Side-chain changes in a minibinder against a Dyella phosphotransferase

The target, a Dyella phosphotransferase or possibly one domain of it: MLALPQQIEAKQLYALIPHQGPMMLLDRVEAWDGAKIVCSATSHLDEHNPLKVNGRLSYIHVIEYGAQAAAIHLAINAVDTKTPMVGHKKLAPVATAYLAVTRNFSFEEGYLDAHPDTRLMLTSEVVLVGPRIYQYRVNGTINGKTVAEGTISLVTDDIED

The starting binder, of 92 residues: MFRWFSRLLEILLRFFRKQGLKRLRSVDLSPGEGVVDDQFRALLEDENLPEEDREELREIIEEMAKDPRKPFVLRMIFEFGDGDVPFVFRLR

Here is the predicted structure of the unmutated complex.
């Protein structure tokens, strides 16, 4: 059975995945199971968001948000022995996860920071599970409307490589 | 989860959309030996690149140069109406 609450502050899970300082973009895990995770964020409204380009945060940055949601999904599955990842047995602890490939990403023109008082919603769903590679379908929405979506691949290293 | 990765993509996508880009088909980041590519240098000198984006691109280059995971090759494929165009960044 899931040992973690369904709705989890993402800050608690960042200790289990690689990240670099201010790159804790997600606020919380809203829901998850062995196949997918839903996260939410308000960092798109943060003046000091490290992904900003010329003071603006375009929709392309959903790629990084979705990658972090997928990495958290991997981390949750590493600690939860009762909700295994779909089509896979219990995983070994994951020391790192890197975004290695993106494919067929589509996004609306616009800026995440142009949506005050909103939460950015990220859904990352498993598409393929391999020995050291995980493919996720990523979807980012604001006010129920998709602003970017596509497929990413994360490459992982085991702790005892 | 490079700080510079999506920022670089944004600048490139904005630049290429003005030139008829349809889609970013793929991005691959791999270890590799390399020299700064002429495409990279040509972009920095392109008259159609807004100065704000040029300044940000220079900052991104500095971040890439300090990344402990280099050397690497960043290979992107951009789809235009008349075919796919590869764009390759190589840093040492």
């Amino acid at each position: 059975m899931l040992a973690l609450p369904q709705q989890i502050e993402a800050k608690q899970l960042y200790a289990l995945i690689p990240h670099q300082g201010p790159m804790m973009l997600l606020d919380r895990v809203e829901a998850w199971d062995g196949a997918k995770i839903v996260c939410s964020a308000t960092s798109h409204l943060d003046e000091h968001n490290p992904l900003k380009v010329n003071g603006r945060l375009s929709y392309i940055h959903v790629i990084e948000y979705g990658a972090q949601a997928a990495a958290i999904h991997l981390a949750i599955n590493a600690v939860d022995t009762k909700t295994p990842m779909v089509g896979h047995k219990k995983l070994a602890p994951v020391a790192t996860a890197y975004l290695a490939v993106t494919r067929n990403f589509s996004f609306e023109e616009g800026y995440l920071d142009a949506h005050p008082d909103t939460r950015l919603m990220l859904t990352s769903e498993v598409v393929l599970v391999g020995p050291r590679i995980y493919q996720y379908r990523v979807n980012g929405t604001i006010n129920g409307k998709t602003v970017a979506e596509g497929t990413i691949s994360l490459v992982t290293d085991d702790i005892e490589d | 989860m490079f700080r510079w990765f999506s920022r670089l993509l944004e600048i490139l996508l904005r630049f290429f959309r003005k030139q008829g880009l349809k889609r970013l088909r793929s991005v691959d980041l791999s270890p590799g030996e390399g020299v700064v590519d002429d495409q990279f240098r040509a972009l920095l000198e392109d008259e159609n690149l807004p100065e704000e984006d040029r300044e940000e691109l220079r900052e991104i280059i500095e971040e890439m140069a300090k990344d402990p995971r280099k050397p690497f090759v960043l290979r992107m494929i951009f789809e235009f109406g008349d075919g796919d165009v590869p764009f390759v960044f190589r840093l040492r």

The binder's first helix lay across the target's Val53, Ile60, His61 and Phe107. Its first strand paired with the target's backbone at Ala100, Thr102 and Asn104, and its third helix met the target's Val53 and Asn54. All structures and effects were computed, with no experimental measurement. Every change below was made in the binder, on the running best, initially the starting design.

The first variant changed Ser6 to Glu in the first helix, and Glu55 to Arg and Met64 to Val in the third. Predicted binding was reduced, and no reliable pose emerged. Only Ser6 had steadily touched the target, hydrogen bonding to its His61. Glutamate there may be repelled by the target's nearby Glu64.

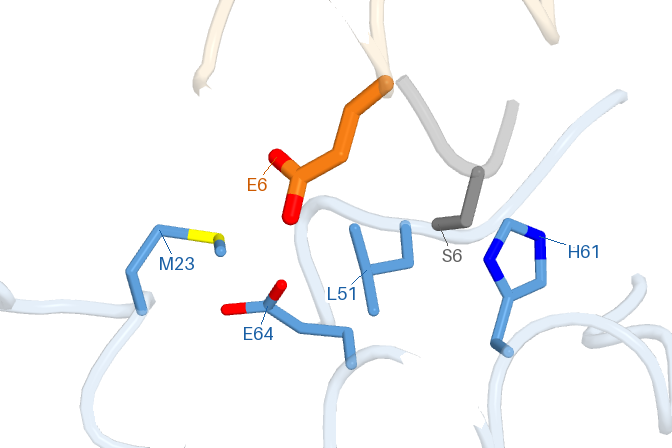
Ser6 to Glu near the target's His61 and Glu64, with the old side chain gray, the new one orange and target residues blue. The close-ups each come from a single predicted structure, whose polar contacts are dashed; the text follows the consensus of the predictions, so the two can differ.

Changing Ser6 to Ile and, in the third helix, Glu52 to Leu made the binder less likely to bind, by the model. Its placement was uncertain. Isoleucine lacks a hydroxyl for the target's His61, and leucine put a nonpolar group where Glu52 had met the target's polar Asn54. Either could have mattered.

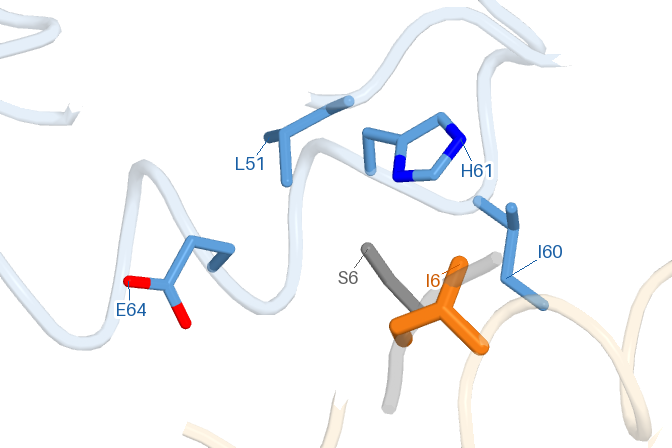
Ser6 to Ile near the target's Ile60, His61 and Glu64.

With Leu9 to Tyr and Arg14 to His, both in the first helix, the variant was predicted to bind more weakly and had no dependable pose. Leu9 had grazed the target's Ile60 and Ile63, and Arg14 its Val53, Asn54 and Tyr111. Such light contacts explain little, though tyrosine may have been too bulky.

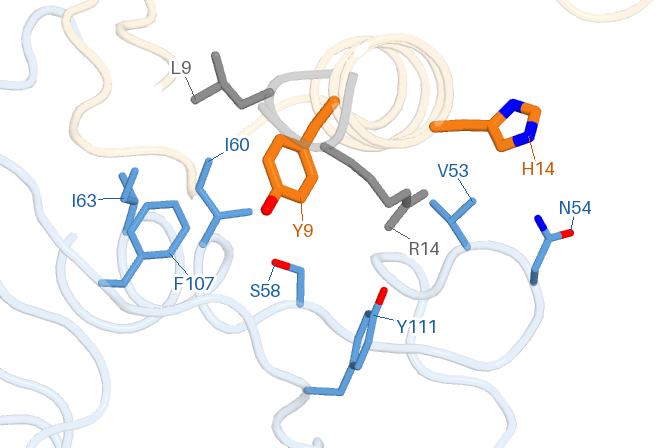
Leu9 to Tyr and Arg14 to His among the target's Val53, Ile60, Ile63 and Tyr111.

Arg25 to Ser in the strand, with Arg69 to Lys in a loop, reduced predicted binding. The model could not place this variant with confidence. Arg25 had bonded to the target's Asn104 through backbone atoms, which serine also has, and Arg69 had only brushed the target's Tyr98, so the contacts leave the loss unexplained.

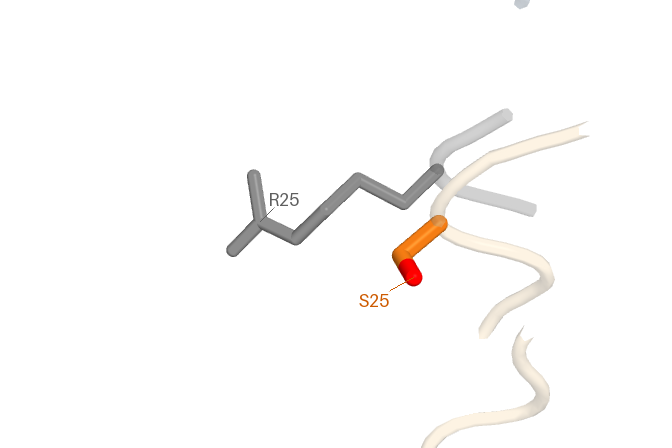
Arg25 to Ser, with no target residue close enough to draw.

Next came Glu10 to Asp and Leu13 to Tyr in the first helix. Predicted binding was greatly improved, and this became the running best. Asp10 kept the hydrogen bonds to the target's Ser58 and His61 and now also packed against that histidine. Tyr13, like the leucine, lay against the target's Ile60 and Phe107. A shorter acid may hold its bonds more rigidly, and a ring may cover the hydrophobic patch better, but the two effects were not separated.

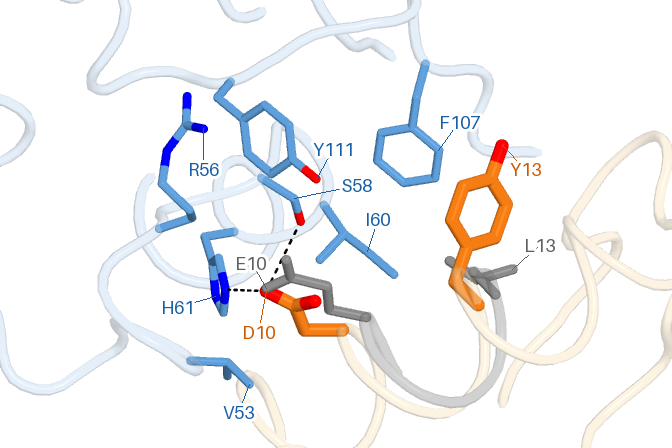
Glu10 to Asp and Leu13 to Tyr with the target's Ser58, Ile60, His61 and Phe107.

Phe2 to Ser in the N-terminal loop and Val27 to Ala in the strand gave a variant predicted to bind more tightly, and both were kept. Phe2 had made no steady contact, whereas serine skimmed the target's Met23, Leu51 and Glu64. Ala27 preserved the backbone bonds to the target's Thr102. The binder's Phe5 and Leu29 gained packing on the target's strand, suggesting that smaller side chains let the surfaces settle together.

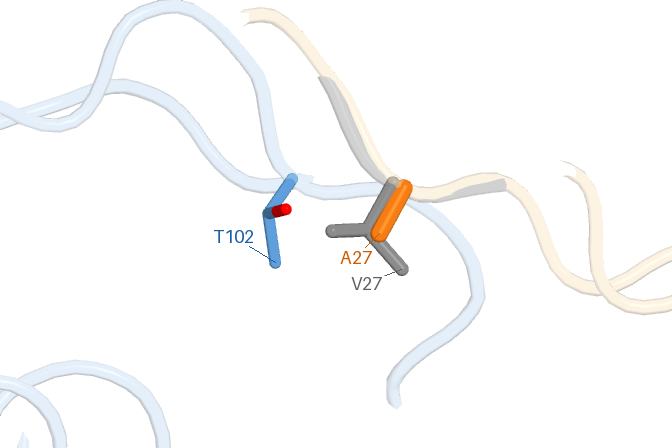
Val27 to Ala beside the target's Thr102.

Arg3 to Lys, Ser6 to Thr and Glu52 to Ala together improved predicted binding and were carried forward. Thr6 retained the hydrogen bond to the target's His61 and added packing on its Ile63 and Glu64, plausibly through the extra methyl group. Loop residue Lys3 still rested on the target's Met23, and position 52 stayed in faint contact with the target's Asn54.

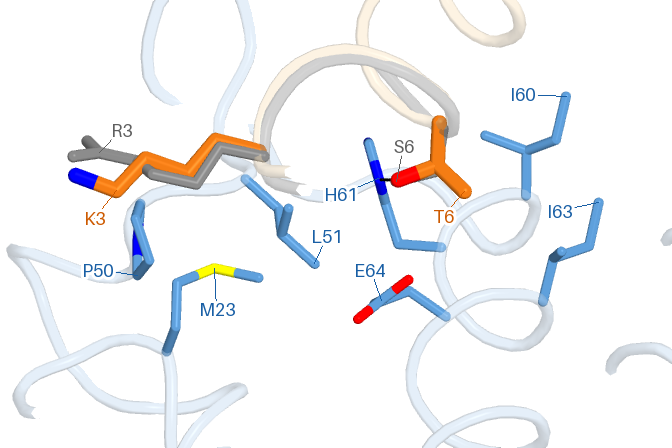
Ser6 to Thr and Arg3 to Lys near the target's Met23, His61, Ile63 and Glu64.

A variant with Leu9 to Arg and, in the strand, Leu29 to Gly was far less likely to bind, by the model, which found no settled pose. The leucines had packed against the target's Ile60 and Ala100, respectively. Arginine brought charge to a hydrophobic contact, while glycine removed a side chain and may have loosened the strand.

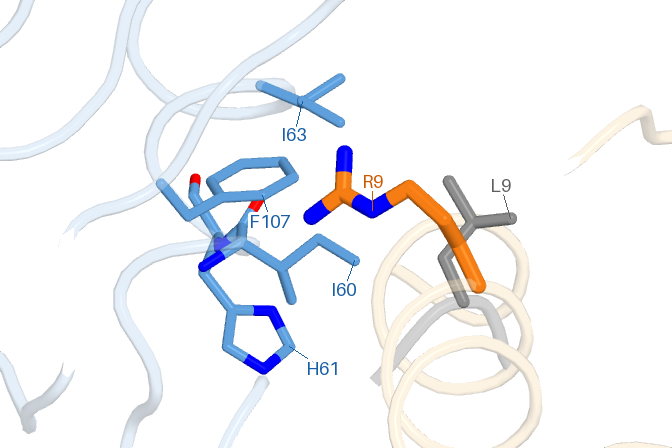
Leu9 to Arg, laid onto the earlier design's pose, near the target's Ile60 and Ile63.

Predicted binding fell with Arg23 to Lys in the strand and Glu56 to Met in the third helix. Arg23 had packed against the target's Asn104, but lysine merely grazed its Phe105 and Ser106. Met56 kept the contact with the target's Val53. The binder's Met1 and Phe5 also lost some packing, so the cost may have been spread out.

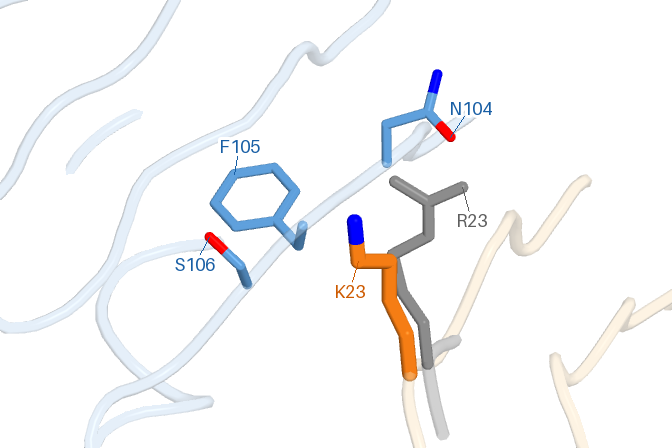
Arg23 to Lys near the target's Asn104, Phe105 and Ser106.

Returning Lys3 to Arg while changing Lys18 to Ala in the first helix left predicted binding about the same, and neither was kept. Both long, basic side chains at position 3 lay on the target's Met23, and position 18 had no steady contact before or after. This suggests that Lys3 contributed little to the earlier gain.

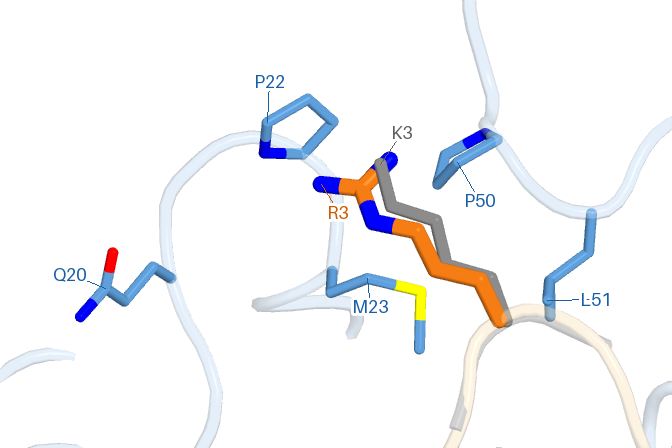
Lys3 to Arg near the target's Met23, Pro50 and Leu51.

Asp10 to Asn, paired with Asp28 to Ile in the strand, sharply reduced predicted binding and left the pose unresolved. Asp10 had hydrogen bonded to the target's Ser58 and His61, and a neutral amide may replace that carboxylate poorly. Asp28 had only lightly touched the target, but losing its charge near the target's Arg103 could also have counted.

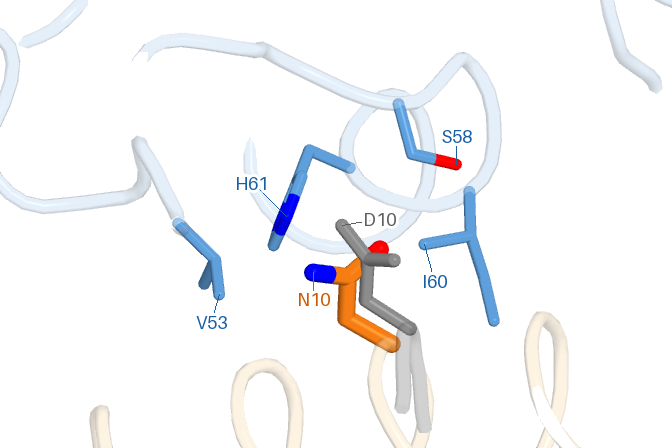
Asp10 to Asn with the target's Val53, Ser58, Ile60 and His61.

With Arg25 to Tyr and Leu29 to Phe in the strand, the binder was predicted to bind more weakly. Both backbone pairings survived, and Phe29 still packed on the target's Ala100. Tyr25 gained packing on the target's Asn104 while the binder's Arg23 lost it, so the ring may simply have displaced a neighbor.

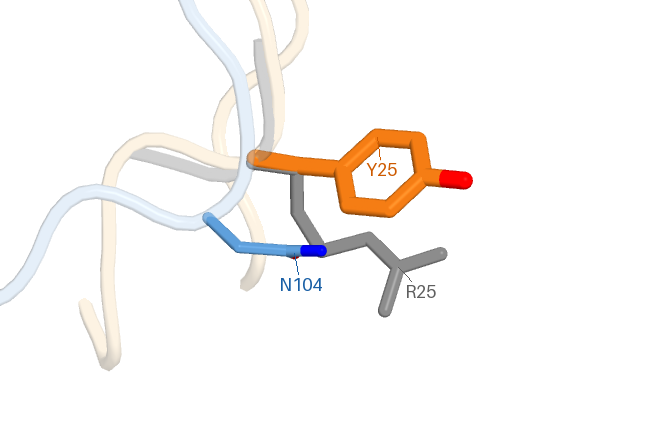
Arg25 to Tyr beside the target's Asn104.

Ser2 to Phe, Ala27 to Gln and Glu56 to Val made binding much less likely, by the model. Phe2 again had no steady contact, and Val56 still met the target's Val53. Gln27 kept its backbone pairing and bonded to the target's Thr102 through its side chain, yet the binder's Phe5 lost its packing there, and the binder's Arg23 left the target's Asn104. Renewed bulk at positions 2 and 27 may have undone the closer fit.

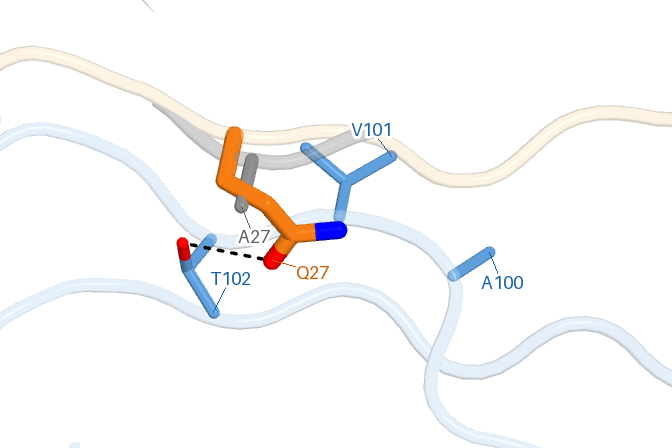
Ala27 to Gln beside the target's Ala100, Val101 and Thr102.

Arg14 to Asn with Leu29 to Ala was predicted to bind far more weakly, without a trustworthy pose. Arg14 had remained a marginal contact, while Leu29 had packed on the target's Ala100. Alanine, like glycine, may be too small there, although Arg14 had also been replaced in an earlier weakened variant.

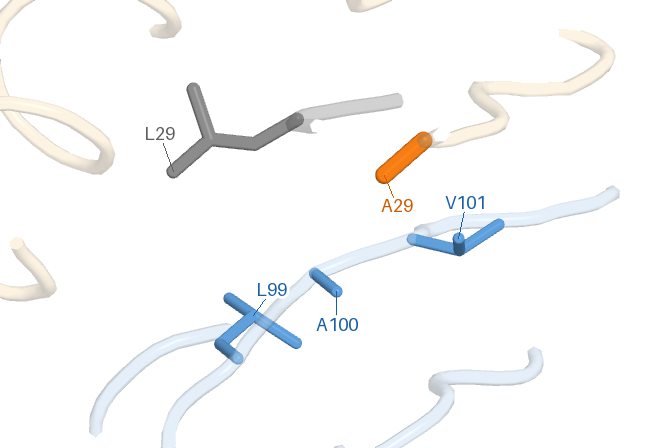
Leu29 to Ala near the target's Leu99, Ala100 and Val101.

Two loop changes, Pro50 to Ser and Arg69 to Pro, greatly reduced predicted binding, and no clear pose was found. The binder's Pro50 had made no steady contact, but Arg69 had packed on the target's Tyr98. Proline cannot match arginine's reach, and either change could have reshaped its loop.

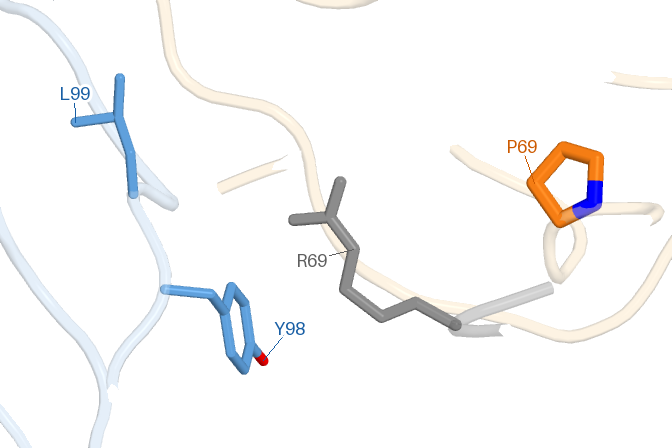
Arg69 to Pro, laid onto the earlier design's pose, near the target's Tyr98 and Leu99.

After Met1 to Thr at the N-terminus and Leu9 to Ile, predicted binding was essentially unchanged, and the running best stood. Met1 had reached into a largely hydrophobic patch including the target's Ala67, Leu99 and Leu154. Thr1 gave that up but stayed against the target's His19 and Glu64, gaining a hydrogen bond to His19 that perhaps compensated. Ile9 kept the packing on the target's Ile60.

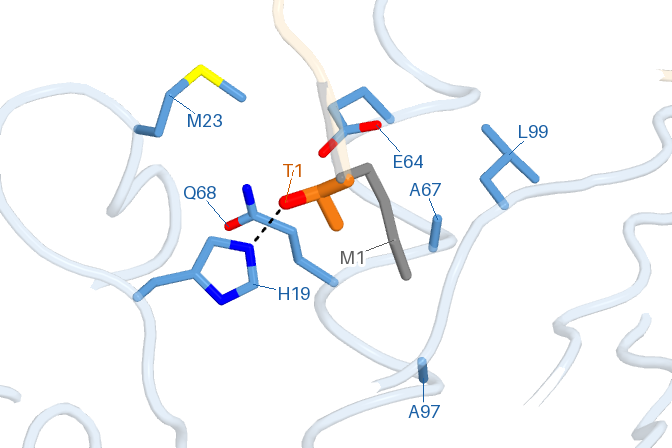
Met1 to Thr near the target's His19, Glu64, Ala67 and Leu99.

The best design overall carried Phe2 to Ser, Arg3 to Lys, Ser6 to Thr, Glu10 to Asp, Leu13 to Tyr, Val27 to Ala and Glu52 to Ala. It had a confidently modelled interface and was predicted to bind much more tightly than the start.

Its sequence: MSKWFTRLLDILYRFFRKQGLKRLRSADLSPGEGVVDDQFRALLEDENLPEADREELREIIEEMAKDPRKPFVLRMIFEFGDGDVPFVFRLR

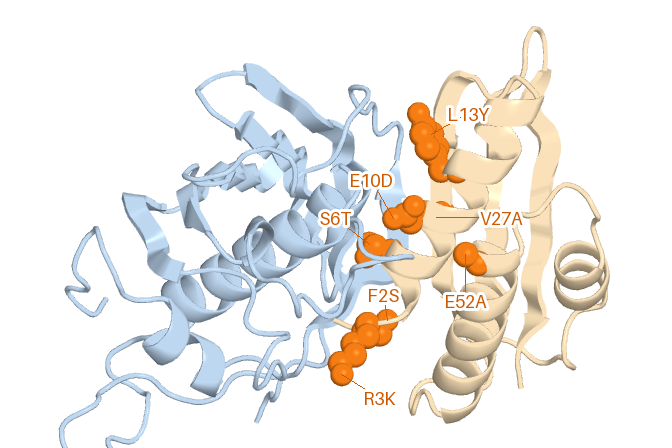
The final complex, with the target pale blue, the binder pale orange and side chains that differ from the start as orange spheres.

Because changes came in groups, the preference at any single position is an inference. In the binder's first helix, the predictions favor a small hydroxyl side chain at 6 and a short acid at 10, both bonding to the target's His61, with the acid also reaching its Ser58. They favor a medium aliphatic residue at 9 and tyrosine at 13 over the target's Ile60 and Phe107 patch. Along the strand, they favor intact backbone pairing with the target's Ala100, Thr102 and Asn104, with alanine at binder position 27 and leucine at 29. Binder positions 1, 3 and 18 appeared more tolerant.

The predictions argue against bulk at binder positions 2 and 27, glutamate or isoleucine at 6, a ring or charge at 9, an amide at 10, and either shrinking or enlarging Leu29. They also favor leaving the binder's Arg14, Arg23, Arg25, Glu56 and Arg69 in place, since every variant that replaced one was predicted to bind more weakly.